# Tuning a minibinder against a Nitrospirota nucleotidyltransferase domain

The target is a nucleotidyltransferase domain-containing protein from a Nitrospirota bacterium.

Target sequence: MKDAGGILPCLEDKEYATMAHVYDLPKEERERFIATLAARLEQRREVAFAYVYGSFVEGAPFRDLDLGIYLTGVGEDRMTEYAIDLALELERTAGFPVDVRVLNGAPLSFLCNVFRGEIVVSRDDDLRVREVEDAVRHHLDTEPLVRRSLRELAEA

Starting binder: SVEEEIEQLIESMEERLEQGLEELKKAKEAGKLTEEILEEVREKMYKIARHYARQIRRLAEAAGIDFDEYKKRLKEIIRKADKVFREVKR

The two are predicted to dock like this:
Amino acid sequence: MKDAGGILPCLEDKEYATMAHVYDLPKEERERFIATLAARLEQRREVAFAYVYGSFVEGAPFRDLDLGIYLTGVGEDRMTEYAIDLALELERTAGFPVDVRVLNGAPLSFLCNVFRGEIVVSRDDDLRVREVEDAVRHHLDTEPLVRRSLRELAEA
Amino acid sequence: SVEEEIEQLIESMEERLEQGLEELKKAKEAGKLTEEILEEVREKMYKIARHYARQIRRLAEAAGIDFDEYKKRLKEIIRKADKVFREVKR
């Protein structure tokens, strides 16, 4: 197997590097946007649950808002277009970039990172908890030193 | 013109998505396809699609052009790419 070099260089063009603006919003403004986001996502029945994660919820300066969505009733070959469409819609309201990622079938280590964030919508709590537990269990089996922190997040 | 720039961006997006899918197909034919490679390509295809869609929208809106017509084409290109990705994964 060749490494992903032939793919990664063509995917890493200068356009990614031109994402220069950094935003910094007060806590109240971030909370207000998250409430707006929750209201928007509640209208989308196919969104079983969603998390905001990364620097936006950590209160740090950010380049975009990171939103993870778990979809039901959407074909796998339509999930990327769904995420792009949602991101474009949310950016109009936000005034800053929104990065929407599909959680279905994502690597468990990535899911652990997402699940350290904040719940925005949870229509199916049983499904969400199961996904969190699976991701945390897998990560603990492979990353002993990180084990305790992630276990604590899954039990919140 | 702005319309010509948008068309060039659409073509570039298609070409880059196709290149990623071709590399994935080659990896599968060689028996080297792993879950890690699948997710790496899936993520990069998403980033490409998102980046070009945002650029095209911003160009269209700045020029007073109706983005909705381009959005339909972008969604079709993305859907086709997702279908091929899924077929390779299977």

All structures and binding outcomes here are computational predictions, and none has been measured.

## 1. What does Arg42→Ala + Tyr46→Val do in the binder's second helix?

The pair ranks lower than the starting design, which remains the parent. Arg42 loses its hydrogen bond to the backbone of target Asn104. Tyr46 lies against target Ile84 and Arg101 and hydrogen-bonds to Asp99 and the Val100 backbone, whereas the short, nonpolar valine only grazes the surface. Either loss could matter.

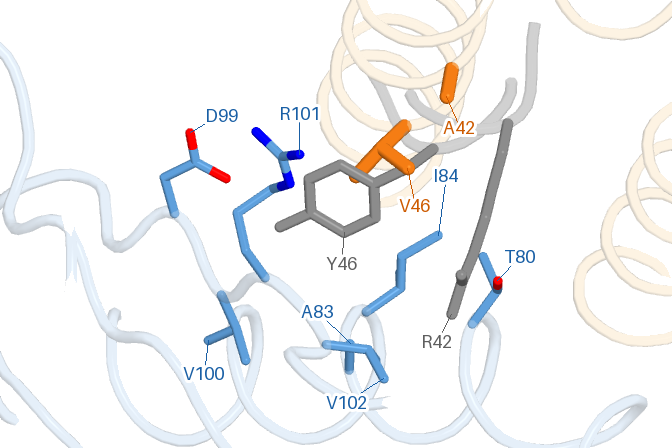
Tyr46→Val + Arg42→Ala near target Ile84, Asp99 and Arg101, with old side chains gray, new ones orange and target residues blue. Only one of the repeated predictions is pictured each time, with dashes for its possible hydrogen bonds; the text goes by what most predictions agree on, which may be fewer bonds.

## 2. How does Leu33→Glu + Arg42→Gln fare?

It ranks level with the parent and is not kept. Binder loop position 33 makes no lasting target contact either way. Gln42 gives up the bond to target Asn104, so that bond appears dispensable, hinting that Tyr46 was the greater loss in step 1.

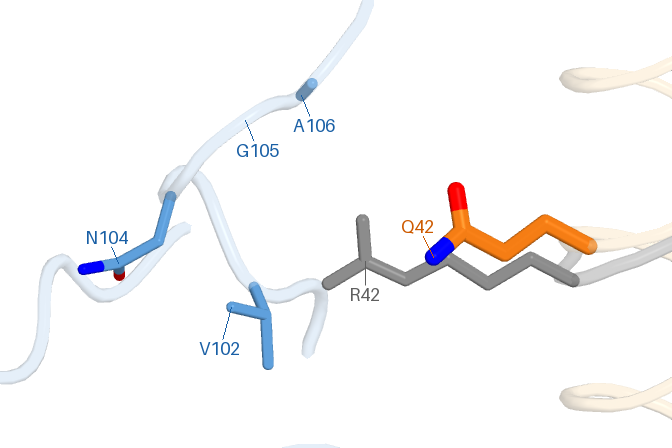
Arg42→Gln near target Asn104 and Gly105.

## 3. What comes of Ile37→Ala + Lys47→Tyr in helix 2?

These mutations are predicted to be tolerated, without gain, so the parent stays. Binder position 37 makes no steady contact. Lys47 only brushes target Tyr16, while tyrosine rests on target Asp99 and hydrogen-bonds to it. An added contact need not improve a design.

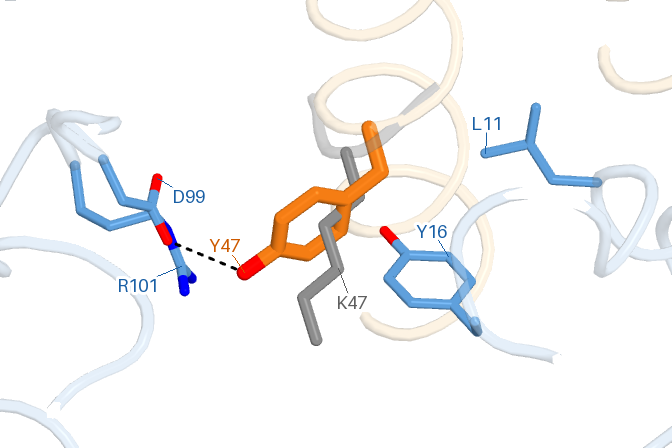
Lys47→Tyr near target Tyr16 and Asp99.

## 4. What about Ala53→Ile + Arg79→Tyr, in helices 2 and 3?

This variant is inferior by the score and is dropped. Ile53 fits against target Leu88, which alanine scarcely reaches. Tyr79 hydrogen-bonds to target Asp77 but cannot keep arginine's salt bridge to Glu81. Losing a positive charge beside these acids may outweigh the new packing.

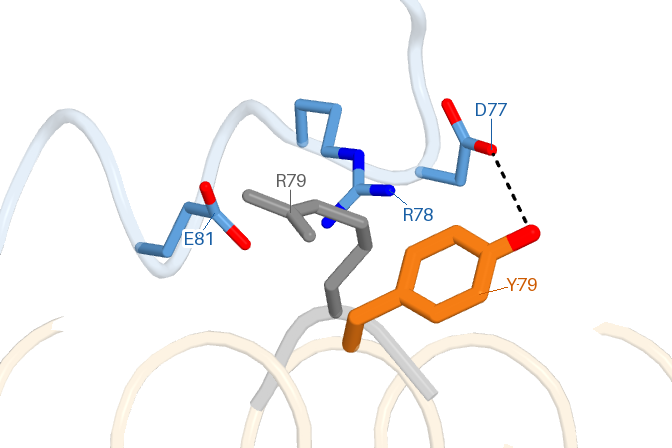
Arg79→Tyr near target Asp77, Arg78 and Glu81.

## 5. Does Gln55→Asn + Arg86→Lys change anything?

The ranking hardly moves, and the parent is retained. In helix 2, Asn55 just reaches target Leu11. In helix 3, Lys86 loses arginine's salt bridge to target Glu76, and the binder shifts position. That bridge seems unnecessary.

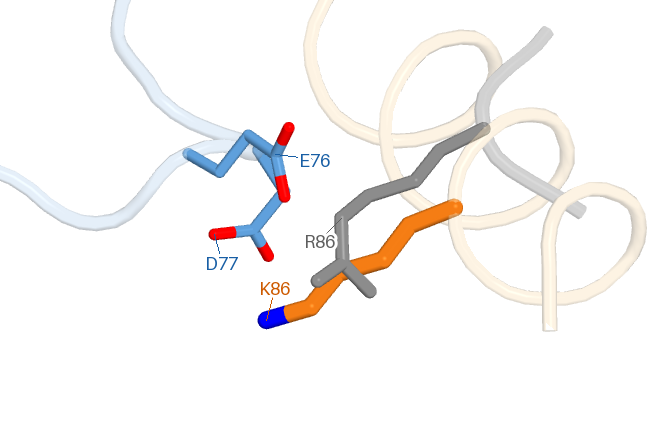
Arg86→Lys near target Glu76 and Asp77.

## 6. What follows from Glu35→Tyr + Arg58→Ala in helix 2?

The pair is expected to enhance affinity and becomes the new parent. Neither original residue holds a steady target contact, nor does Ala58, and Tyr35 only skims target Gly105, Ala106 and Pro107. Such faint contacts do not explain the gain.

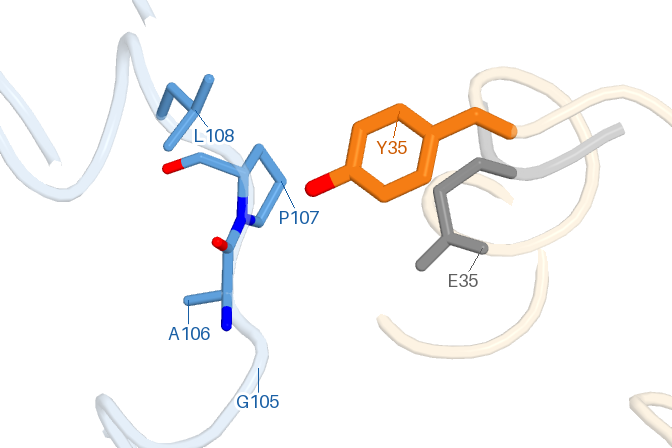
Glu35→Tyr beside target Gly105, Ala106 and Pro107.

## 7. Where does His51→Asn + Arg54→Ala leave the design?

It ranks lower and is discarded. In helix 2, His51 rests on target Leu11 and Glu15, while Arg54 pairs with Glu91 and leans on Pro97. The smaller replacements lose these contacts. The binder also moves, and its Arg50 loses salt bridges to target Asp64 and Glu91, so the cost may be spread along the helix.

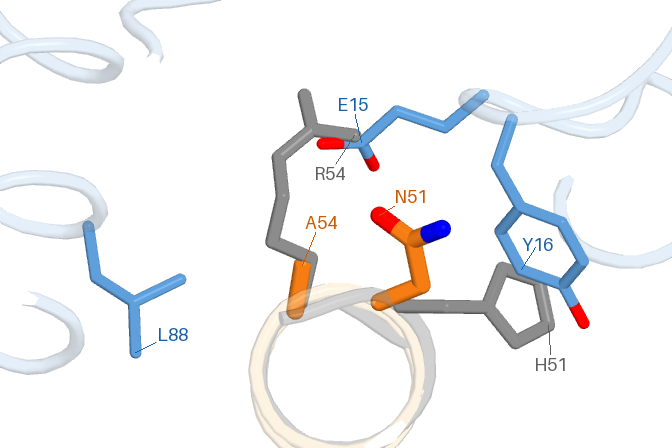
Arg54→Ala + His51→Asn near target Glu15, Tyr16 and Leu88, with the old binder laid onto the new pose.

## 8. How does Tyr35→Glu + Arg42→His compare?

It is about equal by the score, so the parent stands. Restoring Glu35 removes the light touch on the target's Pro107 loop. His42 trades a bond to the target Gly105 backbone for a glancing contact with Thr80. Neither Tyr35 nor Arg42 looks essential.

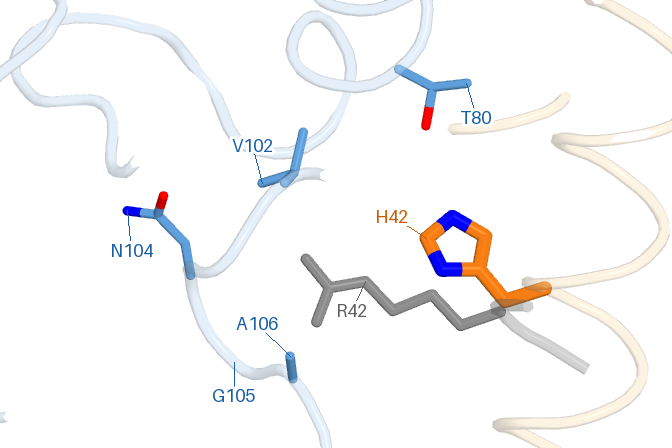
Arg42→His near target Thr80 and Gly105.

## 9. What is the effect of Glu61→Pro + Asp82→Glu?

It is expected to reduce affinity sharply and is rejected. In helix 3, Glu82 keeps the hydrogen bond to target Thr80 but no longer rests on Asp77. Pro61 loses the salt bridge to target Arg92, and the binder shifts. Proline lacks a backbone amide hydrogen and may distort helix 2, though this pair cannot isolate the cause.

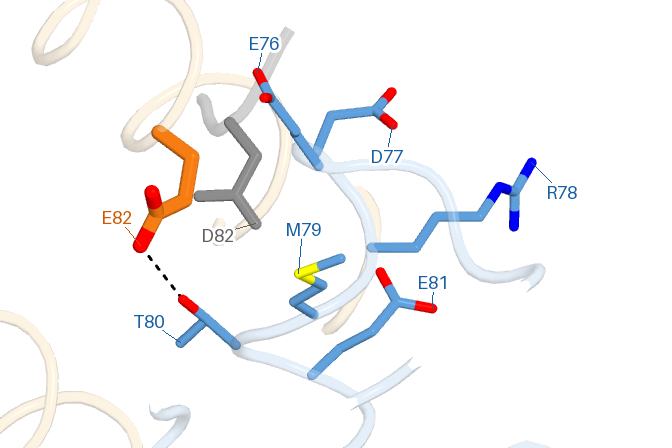
Asp82→Glu near target Asp77 and Thr80.

## 10. What does Tyr52→Leu do in helix 2?

It ranks far lower, and the parent is unchanged. The tyrosine lies against target Leu11, but leucine makes no stable contact and the binder settles differently. The larger ring may be needed to reach the target or to brace the binder's own helices.

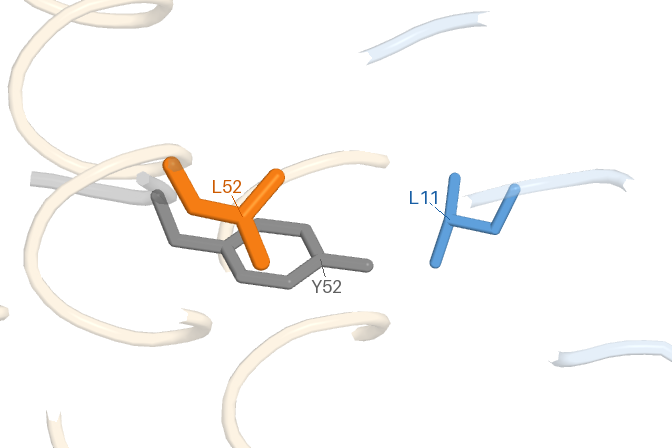
Tyr52→Leu near target Leu11.

## 11. And Tyr35→Phe?

The mutation is predicted to be neutral and is not adopted. Phenylalanine loses tyrosine's faint contact with the target's Pro107 loop, suggesting that neither this contact nor the hydroxyl contributes much.

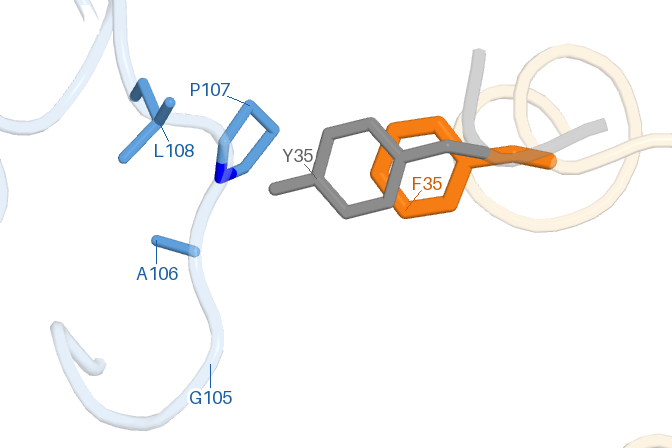
Tyr35→Phe near target Gly105, Ala106 and Pro107.

## 12. What happens with Arg54→Val + Arg79→His?

The combination is predicted to be damaging and is set aside. Val54 cannot form the salt bridge to target Glu91. His79 bonds to the target Asp77 backbone but no longer lies against Glu81. As in steps 4 and 7, removing arginine from this acidic surface accompanies a decline, although neither position is tested alone.

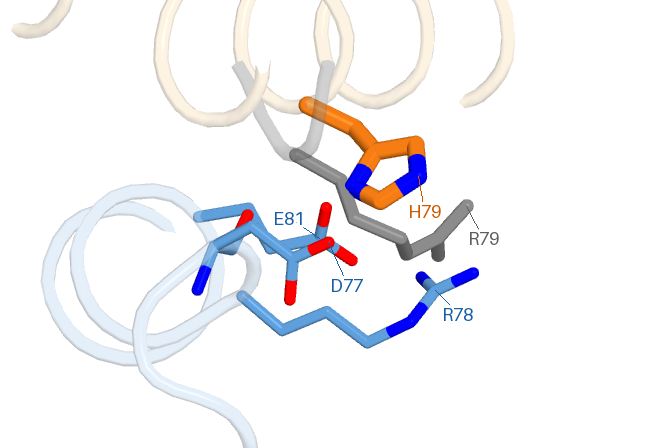
Arg79→His near target Asp77, Arg78 and Glu81.

## 13. How does Lys71→Arg fare in helix 3?

It is superior by the score and is carried forward. Arginine keeps lysine's salt bridge to target Asp85 and also packs against that residue, while binder Arg86 gains bonds to target Glu76. The broad guanidinium group probably seats the helix better on this acidic patch.

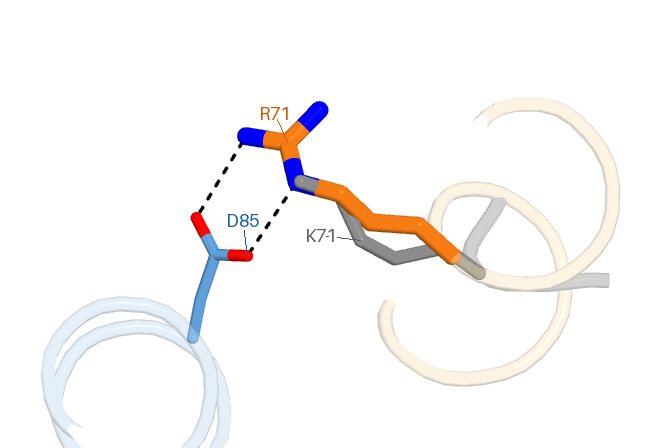
Lys71→Arg beside target Asp85.

## 14. Does Arg57→Gln matter in helix 2?

It ranks alongside the parent and is not kept. Glutamine still rests on target Leu88. It loses the hydrogen bond to that residue's backbone but removes a positive charge near target Arg92, and these effects may cancel.

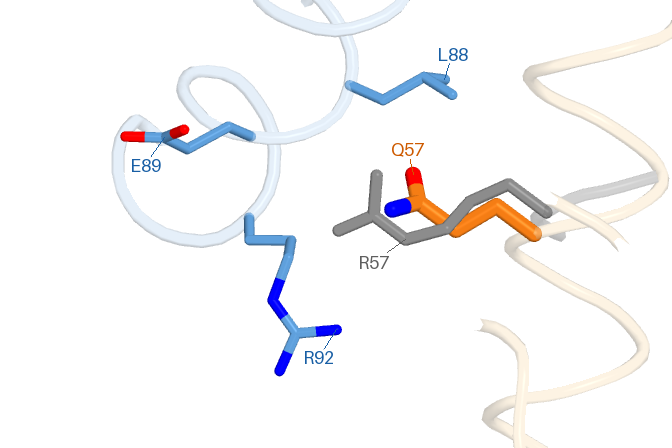
Arg57→Gln near target Leu88 and Arg92.

## 15. What does Tyr35→Phe + Lys47→Ser bring?

No real change in affinity is expected, and the parent stays. Phe35 now lies more closely on target Pro107 than tyrosine does, while neither Lys47 nor Ser47 holds a target contact. Both positions appear permissive.

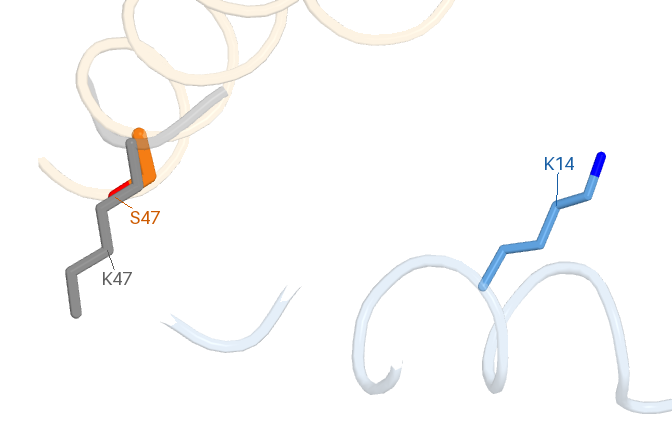
Lys47→Ser near target Lys14.

## 16. What about Lys47→Tyr + Arg57→Tyr?

This design ranks lower and is dropped. Tyr47 only brushes target Asp99 and Arg101. Tyr57 hydrogen-bonds to target Arg92 but leaves Leu88. Since Tyr47 is tolerated in step 3 and Gln57 keeps its Leu88 packing in step 14, losing that packing is the likelier cause.

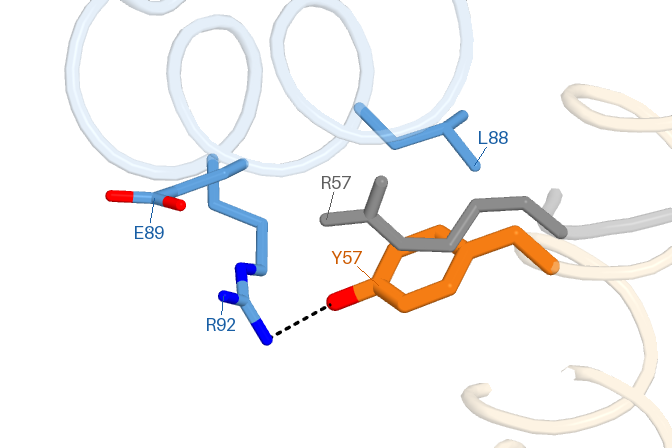
Arg57→Tyr near target Leu88 and Arg92.

## 17. What does Phe67→Asn do in helix 3?

It is predicted to be severely damaging and is rejected. Phenylalanine covers target Leu88, which the small, polar asparagine fails to do. Binder Arg50 also loses its bridge to target Asp64. The ring likely serves as a hydrophobic anchor.

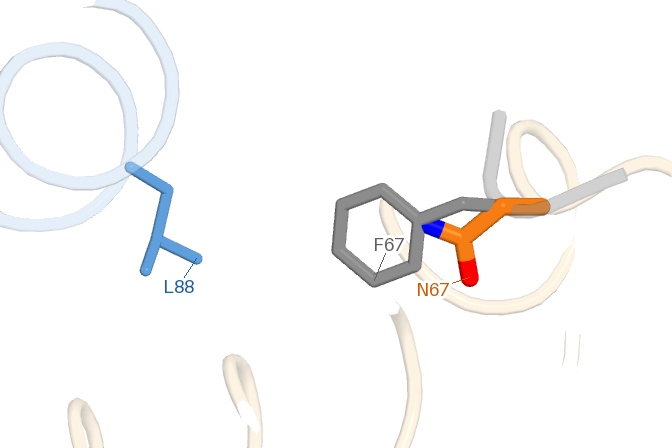
Phe67→Asn near target Leu88.

## 18. How does Tyr46→His + Arg86→Phe turn out?

The pair is predicted to be advantageous and becomes the parent. His46 gives up target Ile84 and Val100 but keeps the hydrogen bond to Asp99 and adds one to Arg101, which the valine of step 1 cannot do. Phe86 rests on target Glu76 without arginine's polar bonds. The binder shifts, bringing its Ala49 onto target Ile84 and its Arg42 to Thr80. Either mutation could be responsible for the gain.

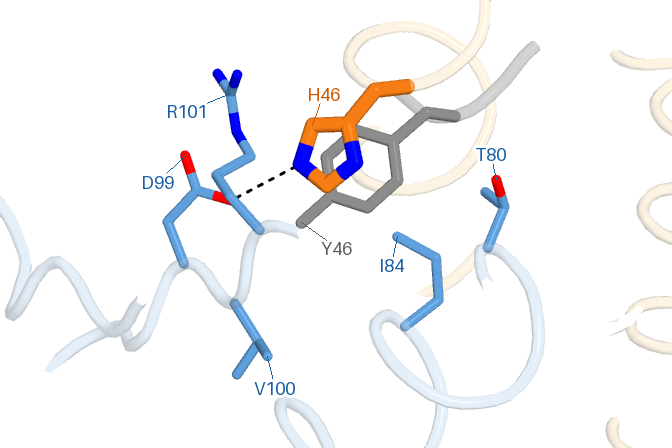
Tyr46→His near target Ile84, Asp99 and Arg101.

## Which design ranks highest?

The design from step 18 does, ranking far above the start with a confidently predicted interface. It carries Glu35→Tyr + Tyr46→His + Arg58→Ala + Lys71→Arg + Arg86→Phe.

Final binder: SVEEEIEQLIESMEERLEQGLEELKKAKEAGKLTYEILEEVREKMHKIARHYARQIRALAEAAGIDFDEYRKRLKEIIRKADKVFFEVKR

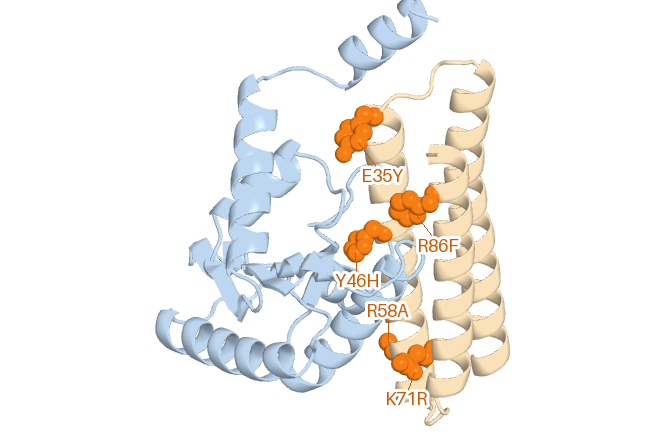
The final complex, with the target pale blue, the binder pale orange and side chains that differ from the start as orange spheres.

## What does this target want from a binder?

The predictions favor hydrophobic cover on the target's helix, with binder Phe67 and the side chain at 57 on Leu88, and Ala49 and Ile78 on Ile84. Around this patch they favor positive side chains facing the target's acids: Arg50 at Asp64 and Asp99, Arg54 at Glu91, Arg71 and Lys75 at Asp85, and Arg79 near Asp77. Arginine outranks lysine at 71, while the evidence for 54 and 79 comes from paired mutations, and 50 and 75 are untested.

Binder position 46 appears to suit a hydrogen-bonding ring facing target Asp99 and Arg101, and binder Glu43 and Glu61 complement target Arg101 and Arg92. Positions 35, 42, 47 and 86 accept some variety.

The predictions argue most strongly against Asn67 and Leu52, even though Tyr52 has no steady target contact in the final model. On evidence from pairs, they also disfavor Pro61, Val46, Tyr57 and the loss of arginine at 54 or 79.